A nanobody against an Acinetobacter tetratricopeptide repeat protein

The target is a tetratricopeptide repeat protein from Acinetobacter, or possibly one domain of it: MKLELKKINDAINSISNSINHDKWHEALFNAEIILSELEKHEKSDIVLKIYFNLASQFIDAGTYLKNTDAISKGIQIFESNSNHYEENFNINYFYNLANGKLALANNCGYSEERVNFKNIEIFNEVKNLYWKAYKIIKK

The starting binder is a nanobody: EVQLVESGGGLVQAGGSLRLSCVASGILVSLRILAWYRQPPGNERDWVATILAFIIDYADSVKGRFTVSRDNAKNTLYLQMNSLEPEDTATYYCWDYLKDIWGQGTLVTVSS

Backbone model:
């Protein structure tokens, strides 16, 4: 049995509330529950928007908690739906994906300026994603 | 519930320096596209600088004099202002691009 999309969308507010009150562990736990419910639904535009918001929250909570698995889940959601997100989310997609990949690179090596050899491809990709977002913002 | 709170404004003589702070809550400064704007008395808000990860971009009028930085542990964005001129007199705001959220501002007055 699957929850209605309305209830799933309302539960996203619970994750945002947890993050806004620095309850990052609770935010991550709630994001996992919502992911499990979304997997029971076919990917419509509405479902894909909920997935987008969820991926961003996985990356945010994972970055704060230094949780590589959470960051990777957010990245996987973005990349699994890349064509849709590039077309419909533009700056938000490129920027949030870059955040996830940067956080992943930092967690797999020293946190400062150095990127270990395992993440050198990710670091180059991160630079390209941020520049894509900035060129669109252009000020 | 994203909040941005600026501080560090005040009165300073021309040629002086000032560092502004923007403390964030409900977001991680390191993950956001943030900007500094200023509003001179009786004028519109002018763009000052934008920070997007490692990309930092400045308005021509402040290049070489102003520096943006952040402290991720304190979740704070900074604007270091050097060689201040009377034309820099304004209320300075930080802004979250994606949320379209502004701080309340901090006044900087540069006297002759």

The site is largely helical and rich in aromatic side chains. In the binder's CDR1, L28 lies against target W24 and Y64, L31 meets target D60, T63 and N99, and I33 touches target Y95 and I137, while the backbone hydrogen-bonds to target Y95 and N99. CDR2 covers target Y130 and Y134, and CDR3 reaches target I91, Y95 and I137. Residues are numbered sequentially along each chain, without an antibody scheme. All structures and outcomes here come from computational prediction of the interface, and none is measured.

Trial 1 introduces L28H, I55T and D57S, and is predicted to destabilize the complex greatly. The variant has no reliable pose. Binder L28 and I55 both rest on target aromatic rings, which more polar replacements probably cover less well.

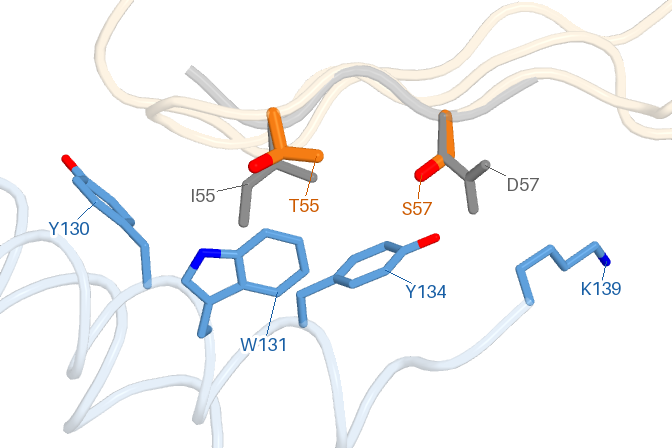
I55T and D57S overlaid on the parent pose near target Y130, W131 and Y134, with old side chains gray, new ones orange and target residues blue. Only one of the repeated predictions is pictured each time, with dashes for its possible hydrogen bonds; the text follows the consensus of the predictions, so the two can differ.

In trial 2, L52N, D57Y and Y97F are predicted to destabilize the complex severely, leaving its geometry uncertain. Binder L52 sits among target Y95, Y130 and Y134, where an amide may be costly to bury. D57Y also removes the carboxylate that hydrogen-bonds to target Y134.

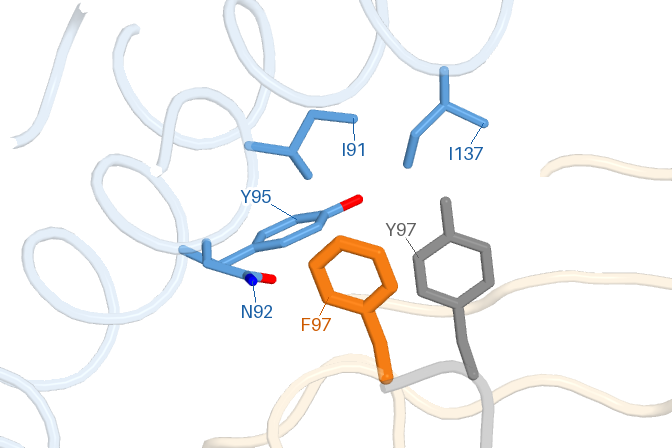
Y97F beside target I91, N92, Y95 and I137.

Trial 3 pairs I33W with I55W, for a large predicted destabilization. Both isoleucines already fit against the target, so indole rings may be too bulky, though no dependable pose confirms this.

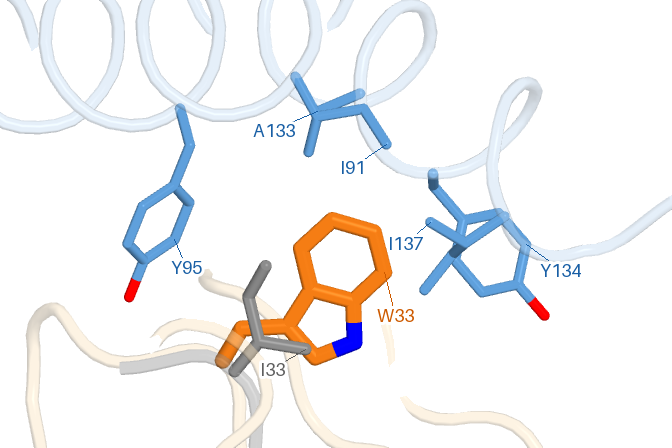
I33W among target Y95, Y134 and I137.

F54Q, I55V and D57G, in trial 4, are predicted to destabilize the complex sharply, and the binder cannot be placed with confidence. The original residues together span target K127, Y130, W131 and Y134, and the replacements offer that helix less nonpolar surface.

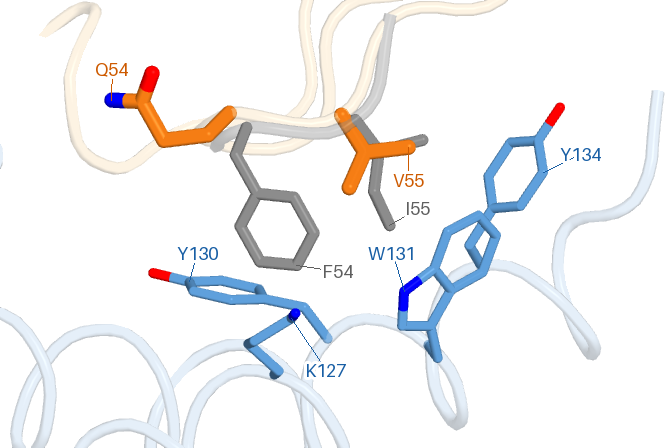
I55V and F54Q overlaid on the parent pose, with target K127, Y130, W131 and Y134.

Trial 5 combines L31M, F54I and Y97I, and predicted stability is essentially unchanged. Binder M31 still touches target D60 and T63 and keeps its backbone hydrogen bonds. Binder I54 loses target Y130 and binder I97 loses target I91, which binder L98 picks up. These hydrophobic exchanges appear tolerated, but are not carried forward.

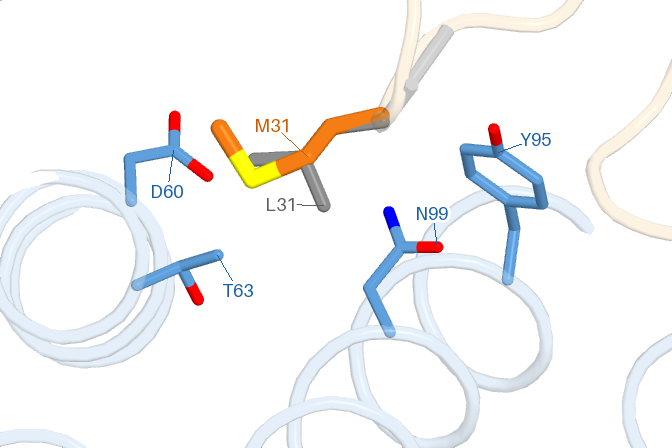
L31M with target D60, T63, Y95 and N99.

With L52I and D57E, trial 6 is predicted to destabilize the complex greatly. Although both mutations are conservative, no clear pose emerges. Both original residues touch target Y134, where branching and side-chain length may matter as much as chemical class.

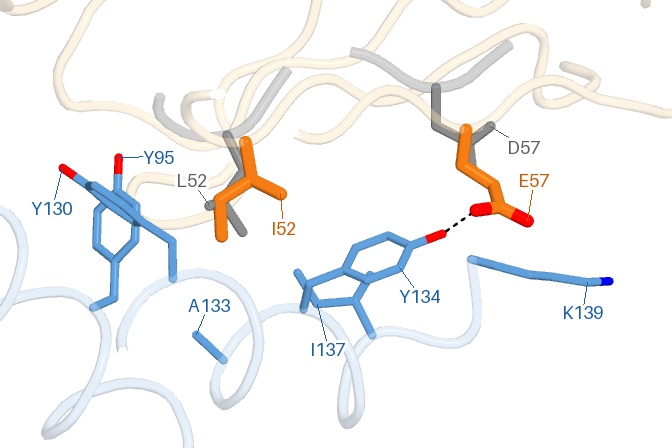
L52I and D57E near target Y95, Y130 and Y134.

Trial 7 introduces R32Q and L52G, and is predicted to stabilize the complex greatly. Binder Q32 keeps the backbone hydrogen bond to target Y95. Glycine gives up nearly all of the leucine's packing, but the backbone of neighboring A53 now hydrogen-bonds to target Y95 and Y134, and binder I33 gains contact with that same Y134. In exchange, binder L31 loses its bond to target Y95, and binder I55 leaves target Y130 and W131. Removing the leucine plausibly lets the tyrosines reach the main chain, although neither mutation is tested alone. This variant becomes the parent sequence.

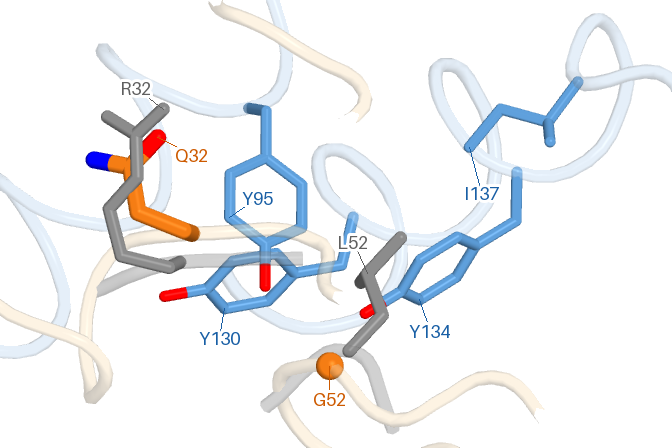
L52G and R32Q with target Y95, Y130, Y134 and I137.

In trial 8, S30G and Y97F are predicted to destabilize the complex strongly, with no trustworthy pose. Binder S30 has no steady partner, and phenylalanine retains the ring that Y97 lays against target I91 and I137, so the contacts do not explain the loss.

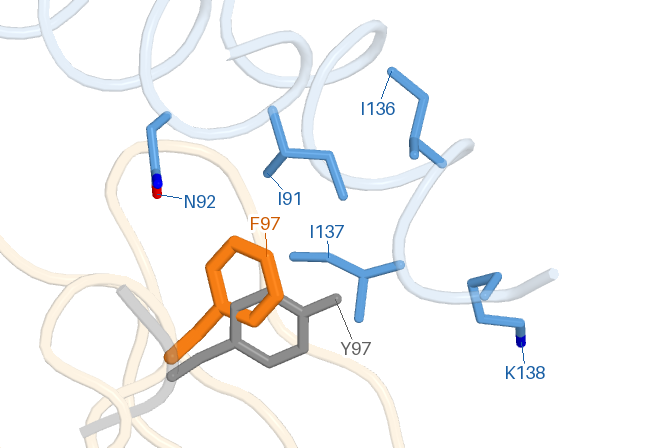
Y97F near target I91, N92 and I137.

Trial 9 makes F54L and L98W, and predicted stability falls steeply. The new arrangement is unresolved. Leucine may cover target K127 and Y130 less fully, while tryptophan may crowd target N92 and Y95.

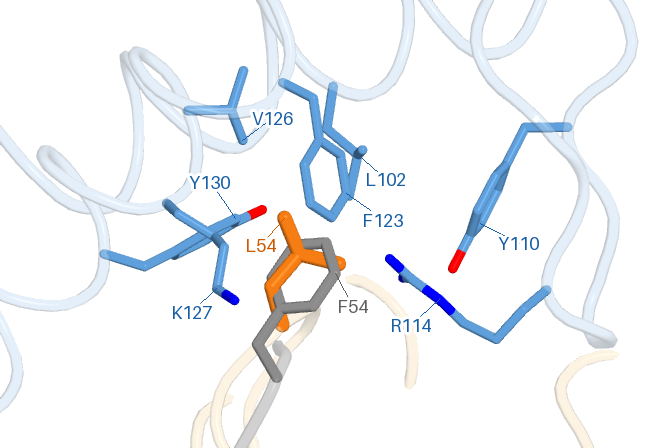
F54L among target F123, V126, K127 and Y130.

G26Y, G52A and D57Y, in trial 10, are predicted to destabilize the complex severely and give no settled pose. In the parent sequence, D57 has no steady contact, the G26 backbone bonds to target N20, and G52 only grazes target Y95 and Y134. A side chain on either glycine could obstruct a close backbone approach.

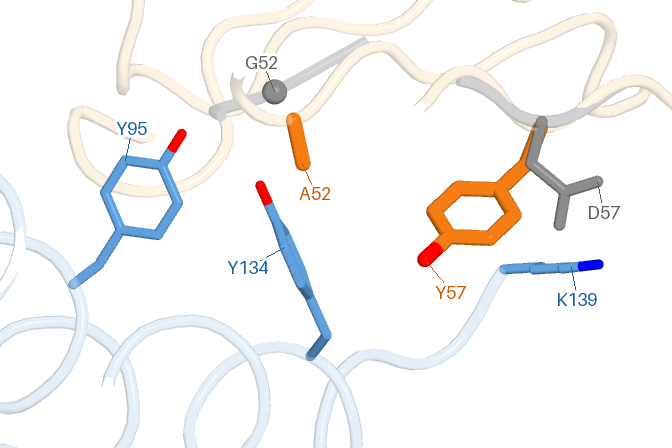
D57Y and G52A overlaid on the parent pose, with target Y95, Y134 and K139.

Trial 11 combines S30G, Y97F and D100K, and is predicted to stabilize the complex. The binder shifts, so that target Y110 forms a hydrogen bond with the G30 backbone and packs against binder L31. Target Y134 trades its bond to binder A53 for one to binder D57, and also meets binder T50. Binder F97 keeps target I137 but loses I91. Only D100K separates this variant from trial 8, so it makes the difference in this background. Yet K100 has no steady target contact, and an effect through charge or loop conformation remains conjecture. All three mutations join the parent sequence.

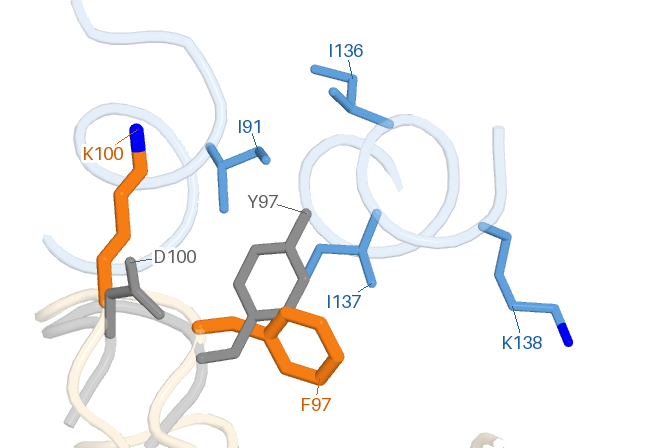
Y97F and D100K with target I91, I137 and K138.

For L31R and I55F in trial 12, the prediction is a large destabilization. Binder R31 hydrogen-bonds to target N99 but loses the leucine's packing against target D60 and Y110. Binder F55 adds target W131, yet the pose shifts, parting binder L28 from target Y64 and breaking the T50 contact and D57 hydrogen bond to target Y134. The local gains apparently cannot repay these losses.

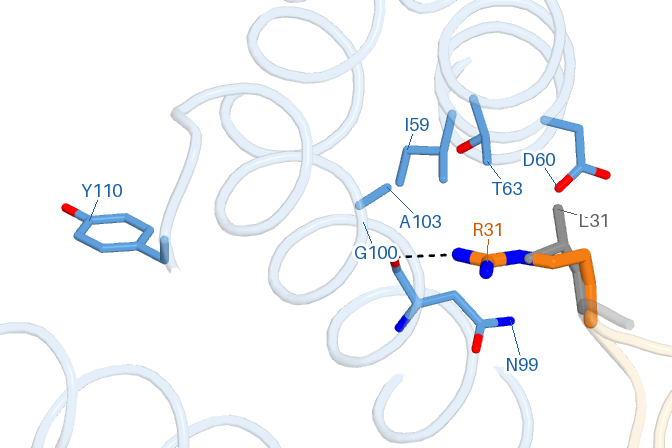
L31R among target D60, T63, N99 and Y110.

Trial 13, with G52F, A53L and I55L, is predicted to destabilize the complex greatly. No pose is convincing, but added bulk at binder positions 52 and 53 would plausibly push the backbone away from target Y95.

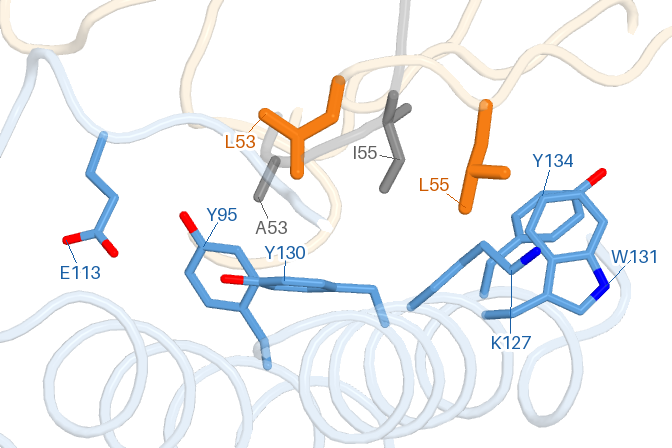
A53L and I55L near target Y95, Y130, W131 and Y134.

In trial 14, L28Y, I33D and A53K bring a severe predicted destabilization and leave the binder's placement in doubt. Binder I33 lies against target Y95, Y134 and I137, and binder A53 against target Y130. Charges there would probably shed water with little compensation.

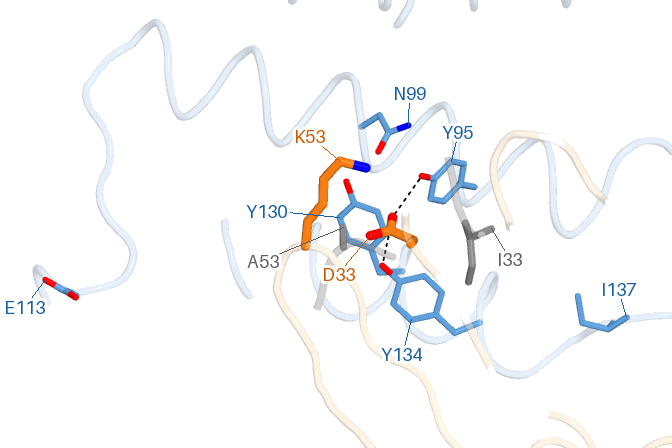
I33D and A53K with target Y95, Y130, Y134 and I137.

L31F and F97L, in trial 15, are predicted to destabilize the complex strongly. Both positions keep their partners, so local contacts do not account for the result. Elsewhere, target Y134 regains its bond to binder A53 but loses binder T50 and D57, suggesting an indirect cost like that in trial 12.

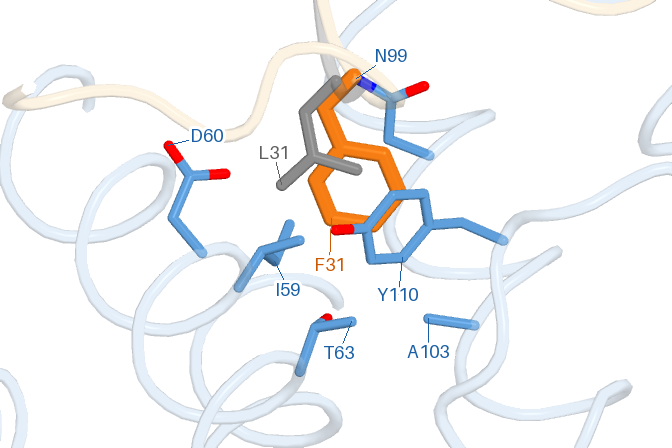
L31F beside target D60, T63, N99 and Y110.

Trial 16 introduces G26R and I55P, and is predicted to destabilize the complex sharply. Where glycine only brushes target N20, binder R26 forms a salt bridge with target D22. Proline, however, gives up the contact with target Y134, and in the shifted pose binder L31 loses target D60 and Y110 while binder I33 loses target I137. The lost packing seems to outweigh the salt bridge and other new contacts.

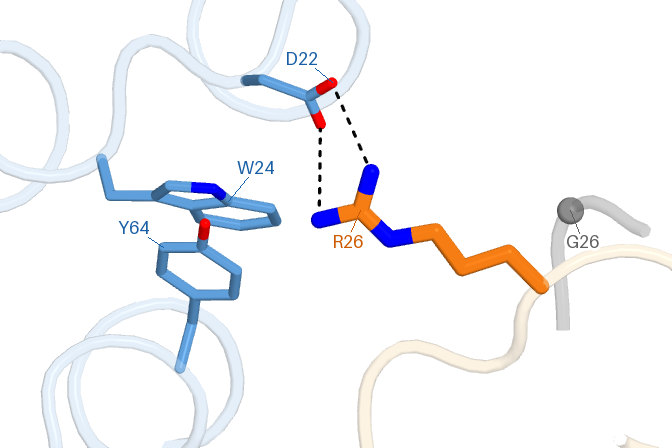
G26R near target D22, W24 and Y64, with the parent binder overlaid on the new pose.

With V29Y and G52Y, trial 17 is predicted to destabilize the complex greatly, and no reliable pose is found. Both original residues touch the target only lightly, but a ring at binder position 52 would probably compete for space with the target's tyrosines.

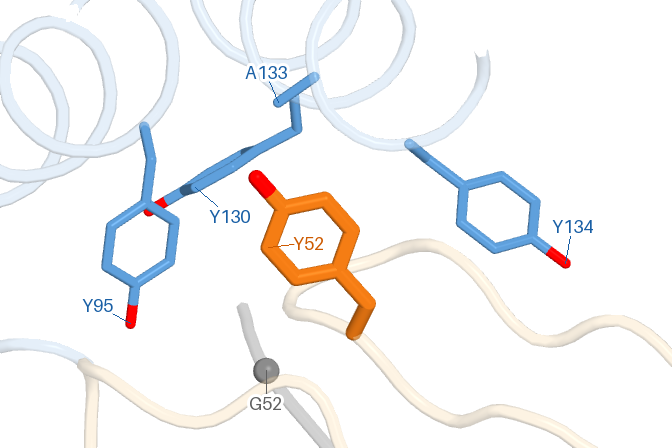
G52Y among target Y95, Y130 and Y134.

The best design is that of trial 11, whose mutations S30G, R32Q, L52G, Y97F and D100K are together predicted to stabilize the complex greatly relative to the start: EVQLVESGGGLVQAGGSLRLSCVASGILVGLQILAWYRQPPGNERDWVATIGAFIIDYADSVKGRFTVSRDNAKNTLYLQMNSLEPEDTATYYCWDFLKKIWGQGTLVTVSS

Its confidently modelled interface also includes salt bridges from binder D57 to target K138 and from framework R70 to target E113.

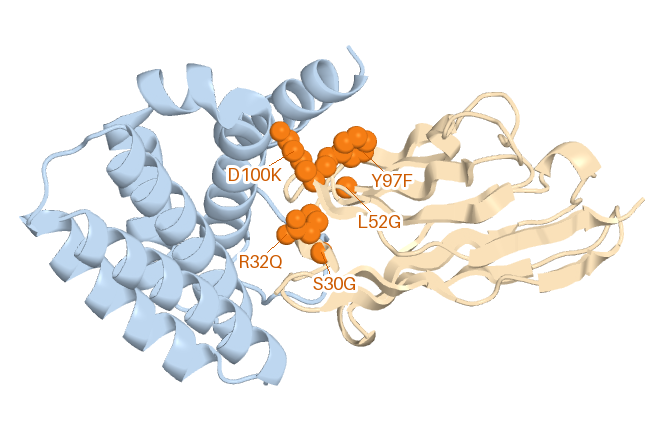
The whole final complex, with the target pale blue, the binder pale orange and side chains that differ from the start as orange spheres.

The predictions favor a binder that combines hydrophobic packing with close backbone contact. In CDR1, that means aliphatic side chains: L28 against target W24, Y64 and Y110, L31 against target D60, T63, N99 and Y110, and I33 against target Y95, Y134 and I137. The binder's backbone supplies hydrogen bonds to target N92, Y95, N99 and Y110. In CDR2, they favor small G52 and A53 beside target Y95, nonpolar F54 against target F123, K127 and Y130, and T50, I55 and D57 around target Y134. In CDR3, they favor hydrophobic F97 and L98 against target I137 and Y95 respectively, with K100 accompanying G30 and F97. They disfavor added bulk at binder positions 31, 33, 52 and 53, charge or polarity in place of packed hydrophobic residues, and new contacts that displace existing ones. Because the mutations come in groups, these preferences for individual positions remain inferences.